Researcher: The target is lysozyme from Pseudomonadota: MGGLPTDQPITKTVAEIMLLYMVRTIYLPAVLKLCPNTDTPERLAALIDFTFNLGIGNLRASTLRRKVNIGDRDAAGIEMMKWVSGGGKVLRGLVLRRTAERQLL

The starting minibinder is: MLERIARYIFLLTIAEVYFSDSDDEDYYNRIVAGLRDGSLSFSSDDEDGEWESEEEAEAYAKFNRRLRRLAQ

Modeller: Every structure and effect on binding here is predicted by computation, not measured.

Researcher: Binder Phe42 touches target Glu16, Ile17 and Leu20, and binder Phe63 touches target Phe52. Is binding gained or reduced with Phe42Leu/Phe63Trp?

Modeller: Neither; predicted binding is about unchanged, so the starting design remains our reference, the best so far. Leucine loses target Ile17, and tryptophan shifts to target Asn53. Both sites seem tolerant.

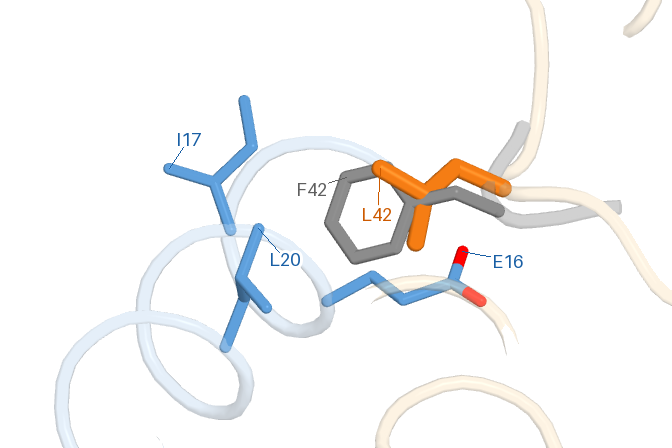
Phe42Leu, with the old side chain gray, the new orange, and target Glu16, Ile17 and Leu20 blue. The close-ups each come from a single predicted structure, whose polar contacts are dashed; only those that persist from model to model count as bonds in the text.

Researcher: Binder Glu16 bonds to target Asn53 and Arg97, while binder Asp23 pairs with target Arg92. Is Glu16Asn/Asp23Ala likely to strengthen binding?

Modeller: No, it is predicted neutral. Both salt bridges go, but asparagine hydrogen-bonds to target Gly93's backbone, perhaps compensating.

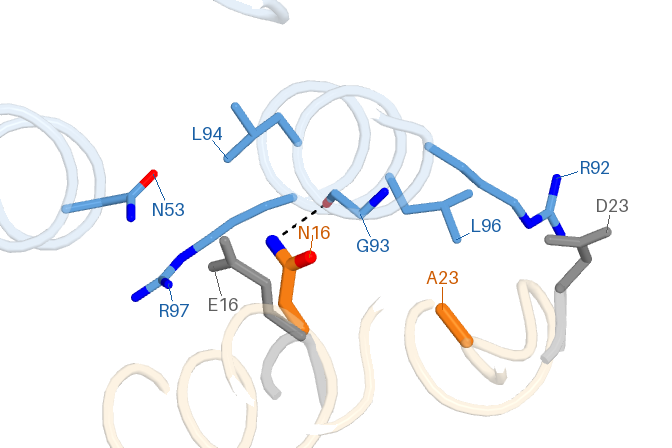
Glu16Asn/Asp23Ala beside target Arg92, Gly93 and Arg97.

Researcher: Binder Thr13 hydrogen-bonds to target Arg97, and binder Arg66 to the target backbone at Phe52 and Asn53. Good or bad for binding: Thr13Leu/Arg66Tyr?

Modeller: Bad, in the prediction, with no reliable placement. Leucine cannot make threonine's hydrogen bond, though either swap could be responsible.

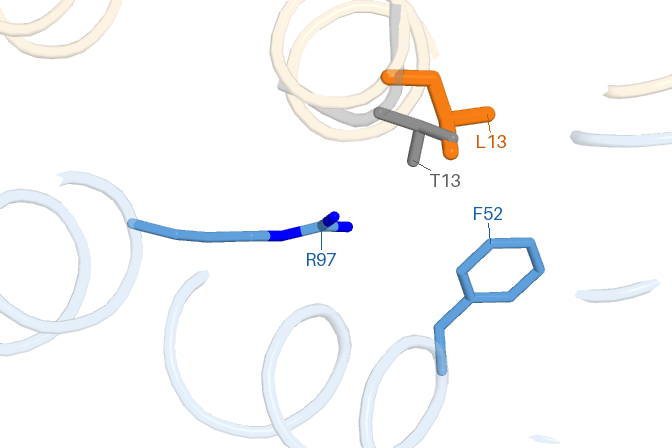
Thr13Leu beside target Phe52 and Arg97.

Researcher: Binder Phe10, also in helix 1, lies against target Glu16 and Leu19. Is Phe10Glu/Thr13Ser enhancing, neutral or detrimental?

Modeller: Enhancing for predicted affinity; this mutant becomes the reference. Serine keeps the bond to target Arg97, while glutamate sits near the like-charged target Glu16. The contacts don't explain the gain.

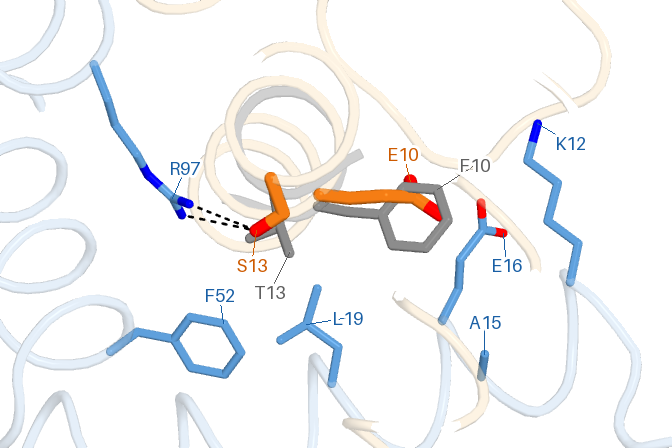
Phe10Glu/Thr13Ser beside target Glu16, Leu19 and Arg97.

Researcher: Binder Leu12 touches target Arg97 and Ala100, binder Ser13 bonds to that arginine, and binder Asp46 pairs with target Lys12. What happens with Leu12Glu/Ser13Asp/Asp46Asn?

Modeller: Predicted binding falls sharply, leaving no dependable pose. Burying new acids near target Asp49 may be costly, and asparagine cannot keep the salt bridge.

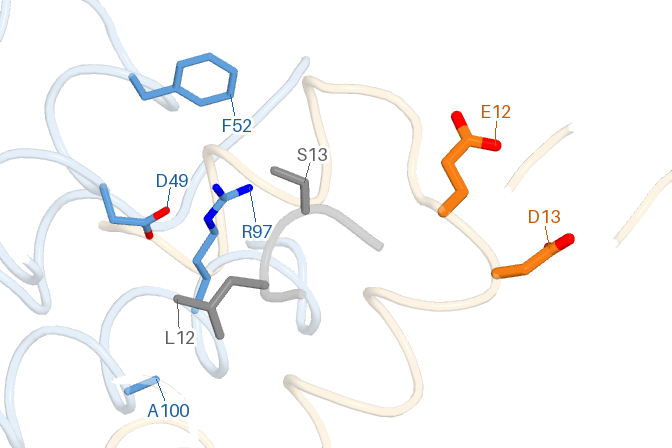
Leu12Glu/Ser13Asp laid onto the earlier pose, beside target Asp49, Arg97 and Ala100.

Researcher: Binder Arg7 pairs with target Glu16, and binder Ile9 nestles among target Leu19, Ile48, Asp49 and Phe52. Is binding gained or reduced with Arg7Phe/Ile9Leu?

Modeller: Greatly reduced, by prediction, and the placement is uncertain. Phenylalanine cannot form the salt bridge, and leucine's different branching may fit the pocket poorly.

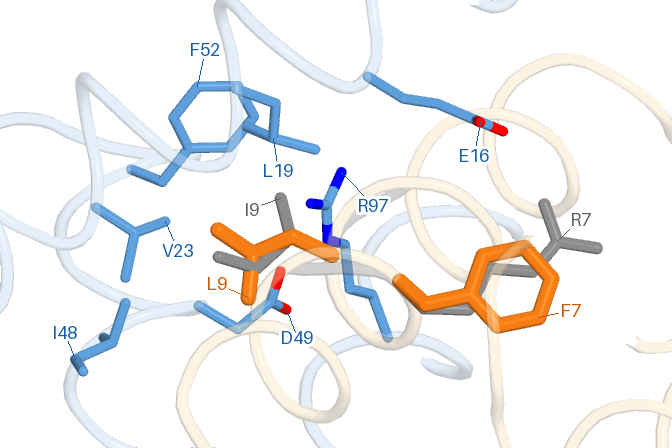
Arg7Phe/Ile9Leu beside target Glu16, Leu19, Ile48 and Phe52.

Researcher: Binder Val32 meets target Ala100, Gln103 and Leu104. Is Ile9Lys/Val32Phe, also altering that pocket residue, likely to strengthen binding?

Modeller: No, it is expected to weaken it greatly, and no trustworthy pose emerges. A buried charge or an oversized ring could be the cause.

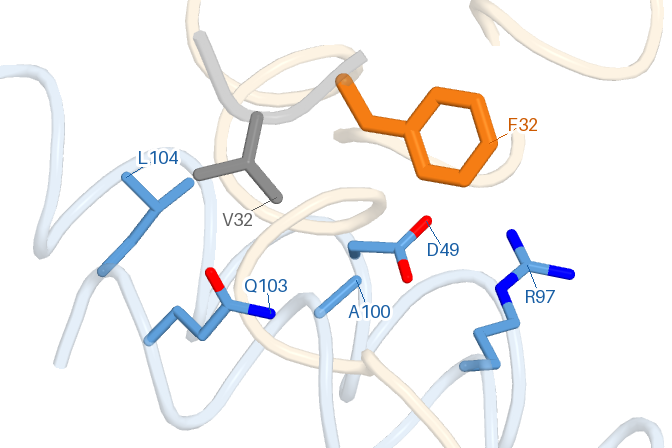
Val32Phe laid onto the earlier pose, beside target Ala100, Gln103 and Leu104.

Researcher: Binder Ser22 grazes target Arg92 and Leu96; binder Leu67, in helix 3, contacts target Ala15, Leu19 and Phe52. Good or bad: Ser22Arg/Leu67Lys?

Modeller: Neither, as modelled, so the reference stands. Arginine stays peripheral. Lysine hydrogen-bonds to the target's Tyr27 and Phe52 backbone, possibly offsetting lost hydrophobic contact.

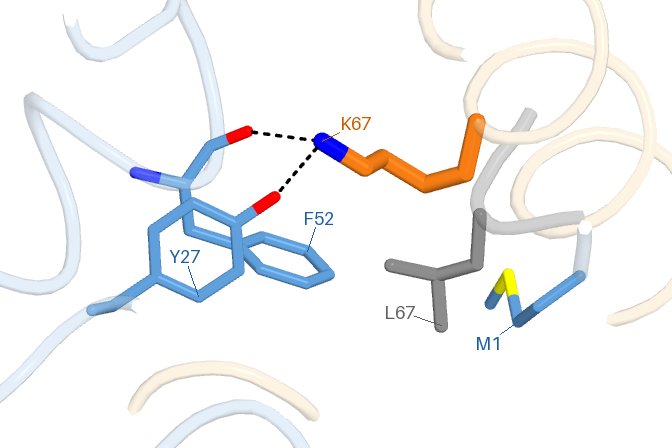
Leu67Lys beside target Tyr27 and Phe52, with the old binder laid onto the new pose.

Researcher: In helix 2, binder Tyr28 touches target Leu96, and binder Leu35 touches target Glu42, Ala45 and Leu104. How would you classify Tyr28Ile/Leu35Phe?

Modeller: As enhancing predicted affinity; it becomes the reference. Isoleucine adds target Ala100 and phenylalanine adds target Pro41. Broader nonpolar coverage probably helps, though neither swap is isolated.

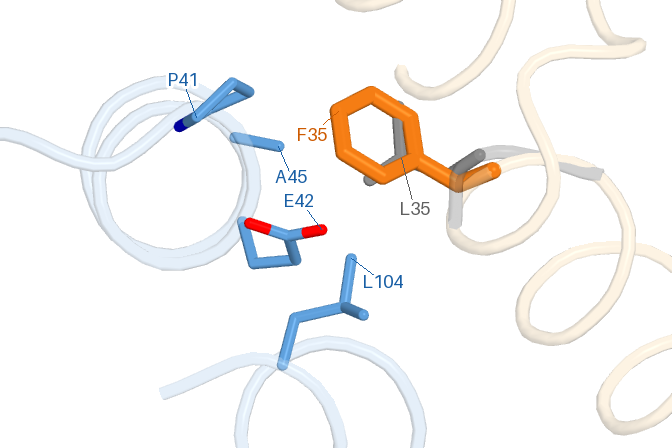
Leu35Phe beside target Pro41, Glu42, Ala45 and Leu104.

Researcher: Binder Ile9 now contacts target Leu19, Asp49 and Phe52, and binder Asn64 bonds to target Ile10's backbone. What happens with Ile9Val/Asn64Ser?

Modeller: Predicted binding increases, and both swaps carry forward. Valine keeps those neighbours; serine touches target Ile10 without the bond. Valine may fit because it keeps isoleucine's branching with less bulk.

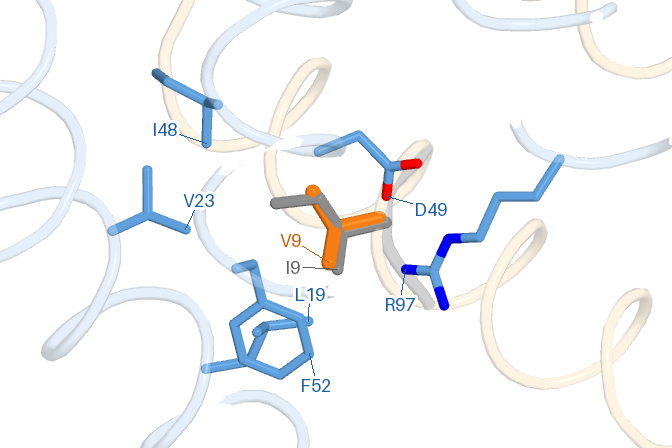
Ile9Val beside target Leu19, Asp49 and Phe52.

Researcher: Binder Leu11 has no lasting contact, binder Leu12 touches target Asp49, Arg97 and Ala100, and binder Ser20 skims target Arg92 and Gly93. Is binding gained or reduced with Leu11Tyr/Leu12Ala/Ser20Pro?

Modeller: Gained, in the prediction, giving a new reference. Alanine retains only target Arg97, and tyrosine and proline make no steady contact. Helix 1 may settle better, but the contacts leave the reason unclear.

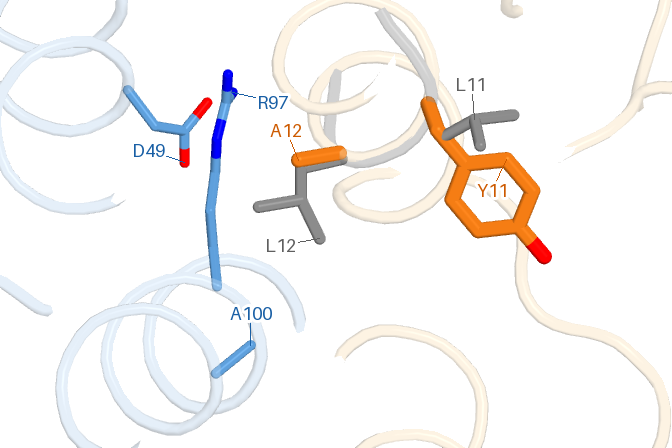
Leu11Tyr/Leu12Ala with target Asp49, Arg97 and Ala100.

Researcher: Binder Tyr27 grazes target Leu96, binder Leu67 covers target Ala15, Met18, Leu19, Met22 and Phe52, and binder Arg68 bonds to the target backbone at Thr6 and Gln8. Is Tyr27Phe/Leu67Glu/Arg68Gln likely to strengthen binding?

Modeller: No, predicted binding is much weaker. Phenylalanine is disengaged, glutamate loses target Phe52, and glutamine drops the backbone bonds. Those losses, or an acid on a greasy patch, may explain it.

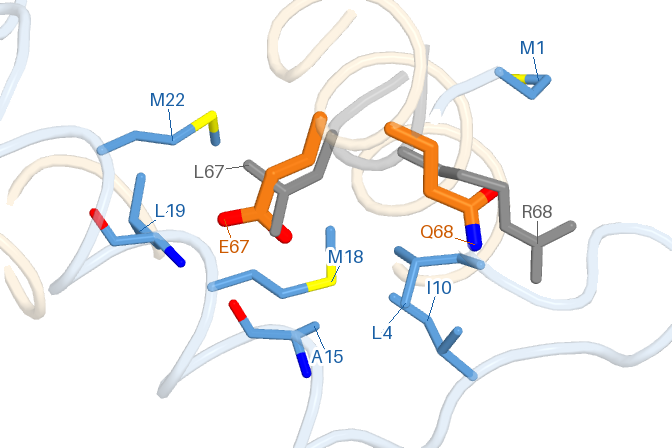
Leu67Glu/Arg68Gln beside target Ile10, Met18, Leu19 and Met22.

Researcher: Binder Phe19 rests on target Arg92 and Leu96, and binder Leu70 shares target Met22 and Phe52 with binder Leu67. Good or bad: Phe19Leu/Leu67Met/Leu70Tyr?

Modeller: Very bad for modelled binding. Methionine keeps the old contacts, but the new leucine hardly reaches its partners and tyrosine loses target Phe52, suggesting looser packing at both sites.

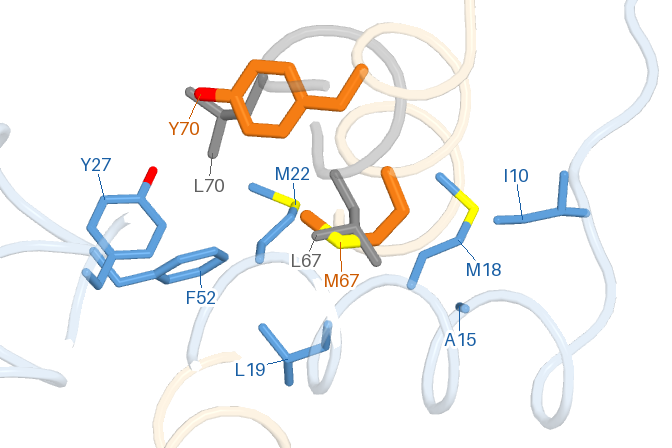
Leu67Met/Leu70Tyr beside target Leu19, Met22 and Phe52.

Researcher: Binder Tyr8 touches target Asp49 and Leu104, binder Asp26 has no steady partner, and binder Tyr27 still grazes target Leu96. Is Tyr8Phe/Asp26Ala/Tyr27Glu enhancing, neutral or detrimental?

Modeller: Enhancing, as computed; this mutant is now the reference. Phenylalanine adds target Ala45, glutamate leans on target Leu96, and alanine stays clear. Shedding the hydroxyl may suit the ring's largely nonpolar site, but the swaps cannot be separated.

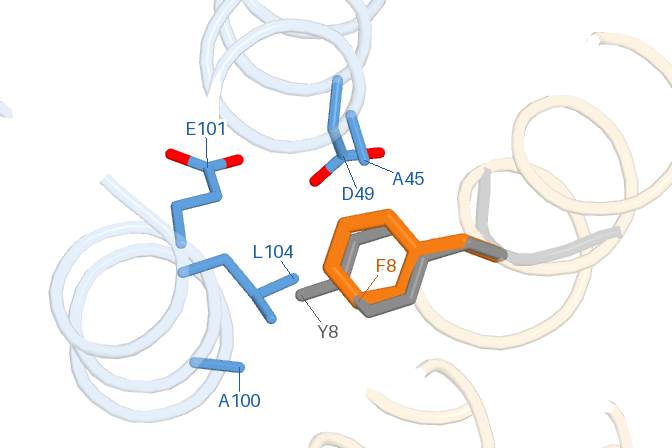
Tyr8Phe beside target Ala45, Asp49 and Leu104.

Researcher: Binder Leu2 touches target Arg24 and Leu28, and binder Tyr60 touches target Lys12 and Ala15. What happens with Leu2Met/Tyr60Leu?

Modeller: Expected binding drops steeply. Methionine keeps both partners, while the new leucine loses contact, perhaps because it lacks the ring's reach.

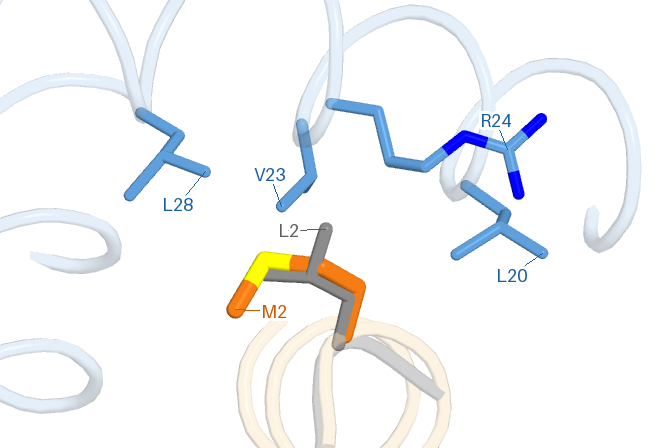
Leu2Met beside target Arg24 and Leu28.

Researcher: Binder Leu2 has those same partners, binder Arg66 now has no steady one, and binder Leu67 touches target Ala15, Leu19 and Phe52. Is binding gained or reduced with Leu2Gln/Arg66Tyr/Leu67Glu?

Modeller: Much reduced, by prediction. Glutamine hydrogen-bonds to target Arg24 and tyrosine to target Asn53's backbone, but glutamate leaves leucine's patch. The new bonds apparently cannot replace that packing.

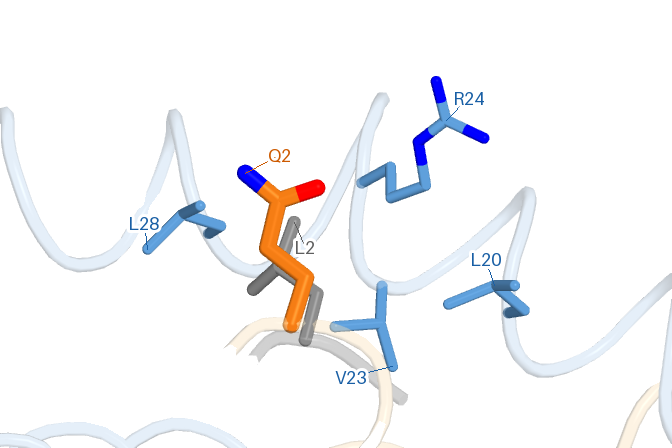
Leu2Gln beside target Arg24 and Leu28.

Researcher: Binder Ala6 faces target Leu19 and Leu20, and binder Arg65 lies along target Asp7, Gln8 and Pro9. Is Ala6Val/Arg65Ser likely to strengthen binding?

Modeller: No, a large weakening is predicted. Valine also reaches target Val23 but may crowd a tight spot, and serine lets go of the target loop.

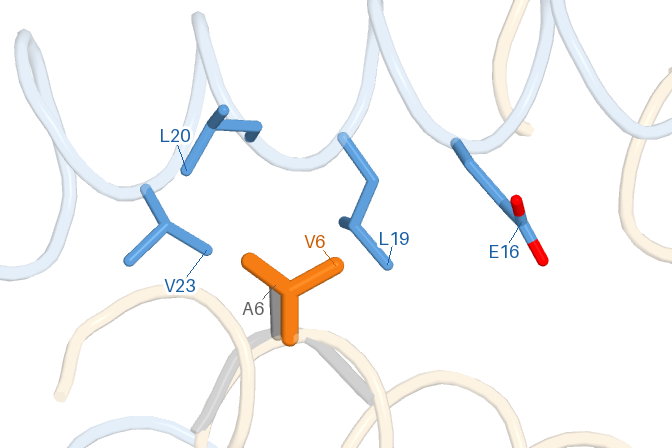
Ala6Val beside target Leu19, Leu20 and Val23.

Researcher: Binder Phe35 covers target Pro41, Glu42, Ala45 and Leu104, and binder Arg68 holds the target's Gln8 backbone and Ile10. Good or bad: Phe35Arg/Arg68Leu?

Modeller: Very bad for predicted binding. The new arginine finds no stable partner, and leucine trades the backbone bond for contact with target Met18. Either loss could matter.

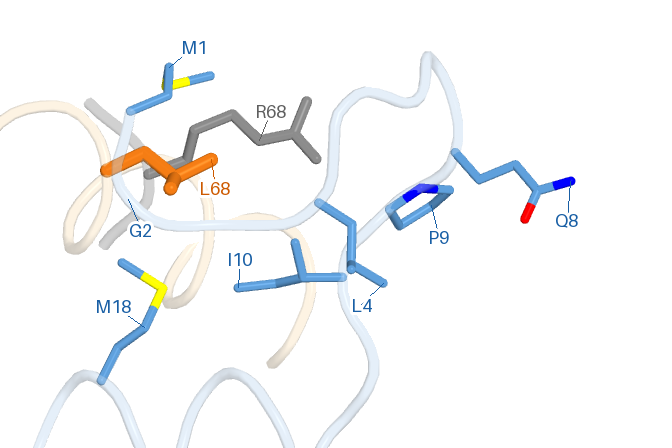
Arg68Leu beside target Gln8, Ile10 and Met18.

Researcher: Which design is best overall?

Modeller: The reference carrying Tyr8Phe/Asp26Ala/Tyr27Glu and the earlier retained swaps, predicted to bind far better than the start: MLERIARFVEYASIAEVYFPDSDDEAEINRIVAGFRDGSLSFSSDDEDGEWESEEEAEAYAKFSRRLRRLAQ

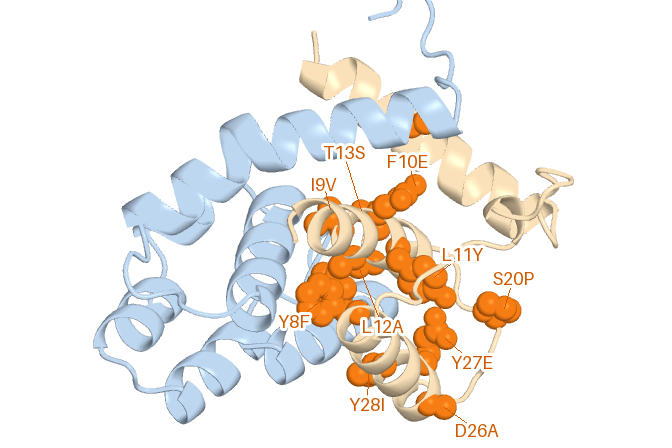
The final complex, target pale blue and binder pale orange, with side chains changed from the start as orange spheres.

Researcher: What does this target want from a binder?

Modeller: The predictions favor closely fitted nonpolar packing from all three helices. In binder helix 1, that means small Ala6 and Val9 against target Leu19, a ring at position 8 by target Ala45 and Leu104, and Ala12, Ser13 and Glu16 offering target Arg97 a small neighbour, a hydroxyl and an acid. Binder Phe19, Ile28, Val32 and Phe35 cover the target's last helix and its Pro41 region. In helix 3, binder Tyr60 reaches target Lys12, and binder Leu67 and Leu70 flank target Phe52. At the edges, binder Arg7 pairs with target Glu16, while binder Arg65 and Arg68 hold the loop around target Gln8.

They disfavor acids at binder positions 12, 13 and 67, leucine or lysine at 9, extra bulk at 6 and 32, and losing the rings at 19, 35 and 60 or those edge arginines. Since every mutant combines swaps, each single-position preference remains an inference.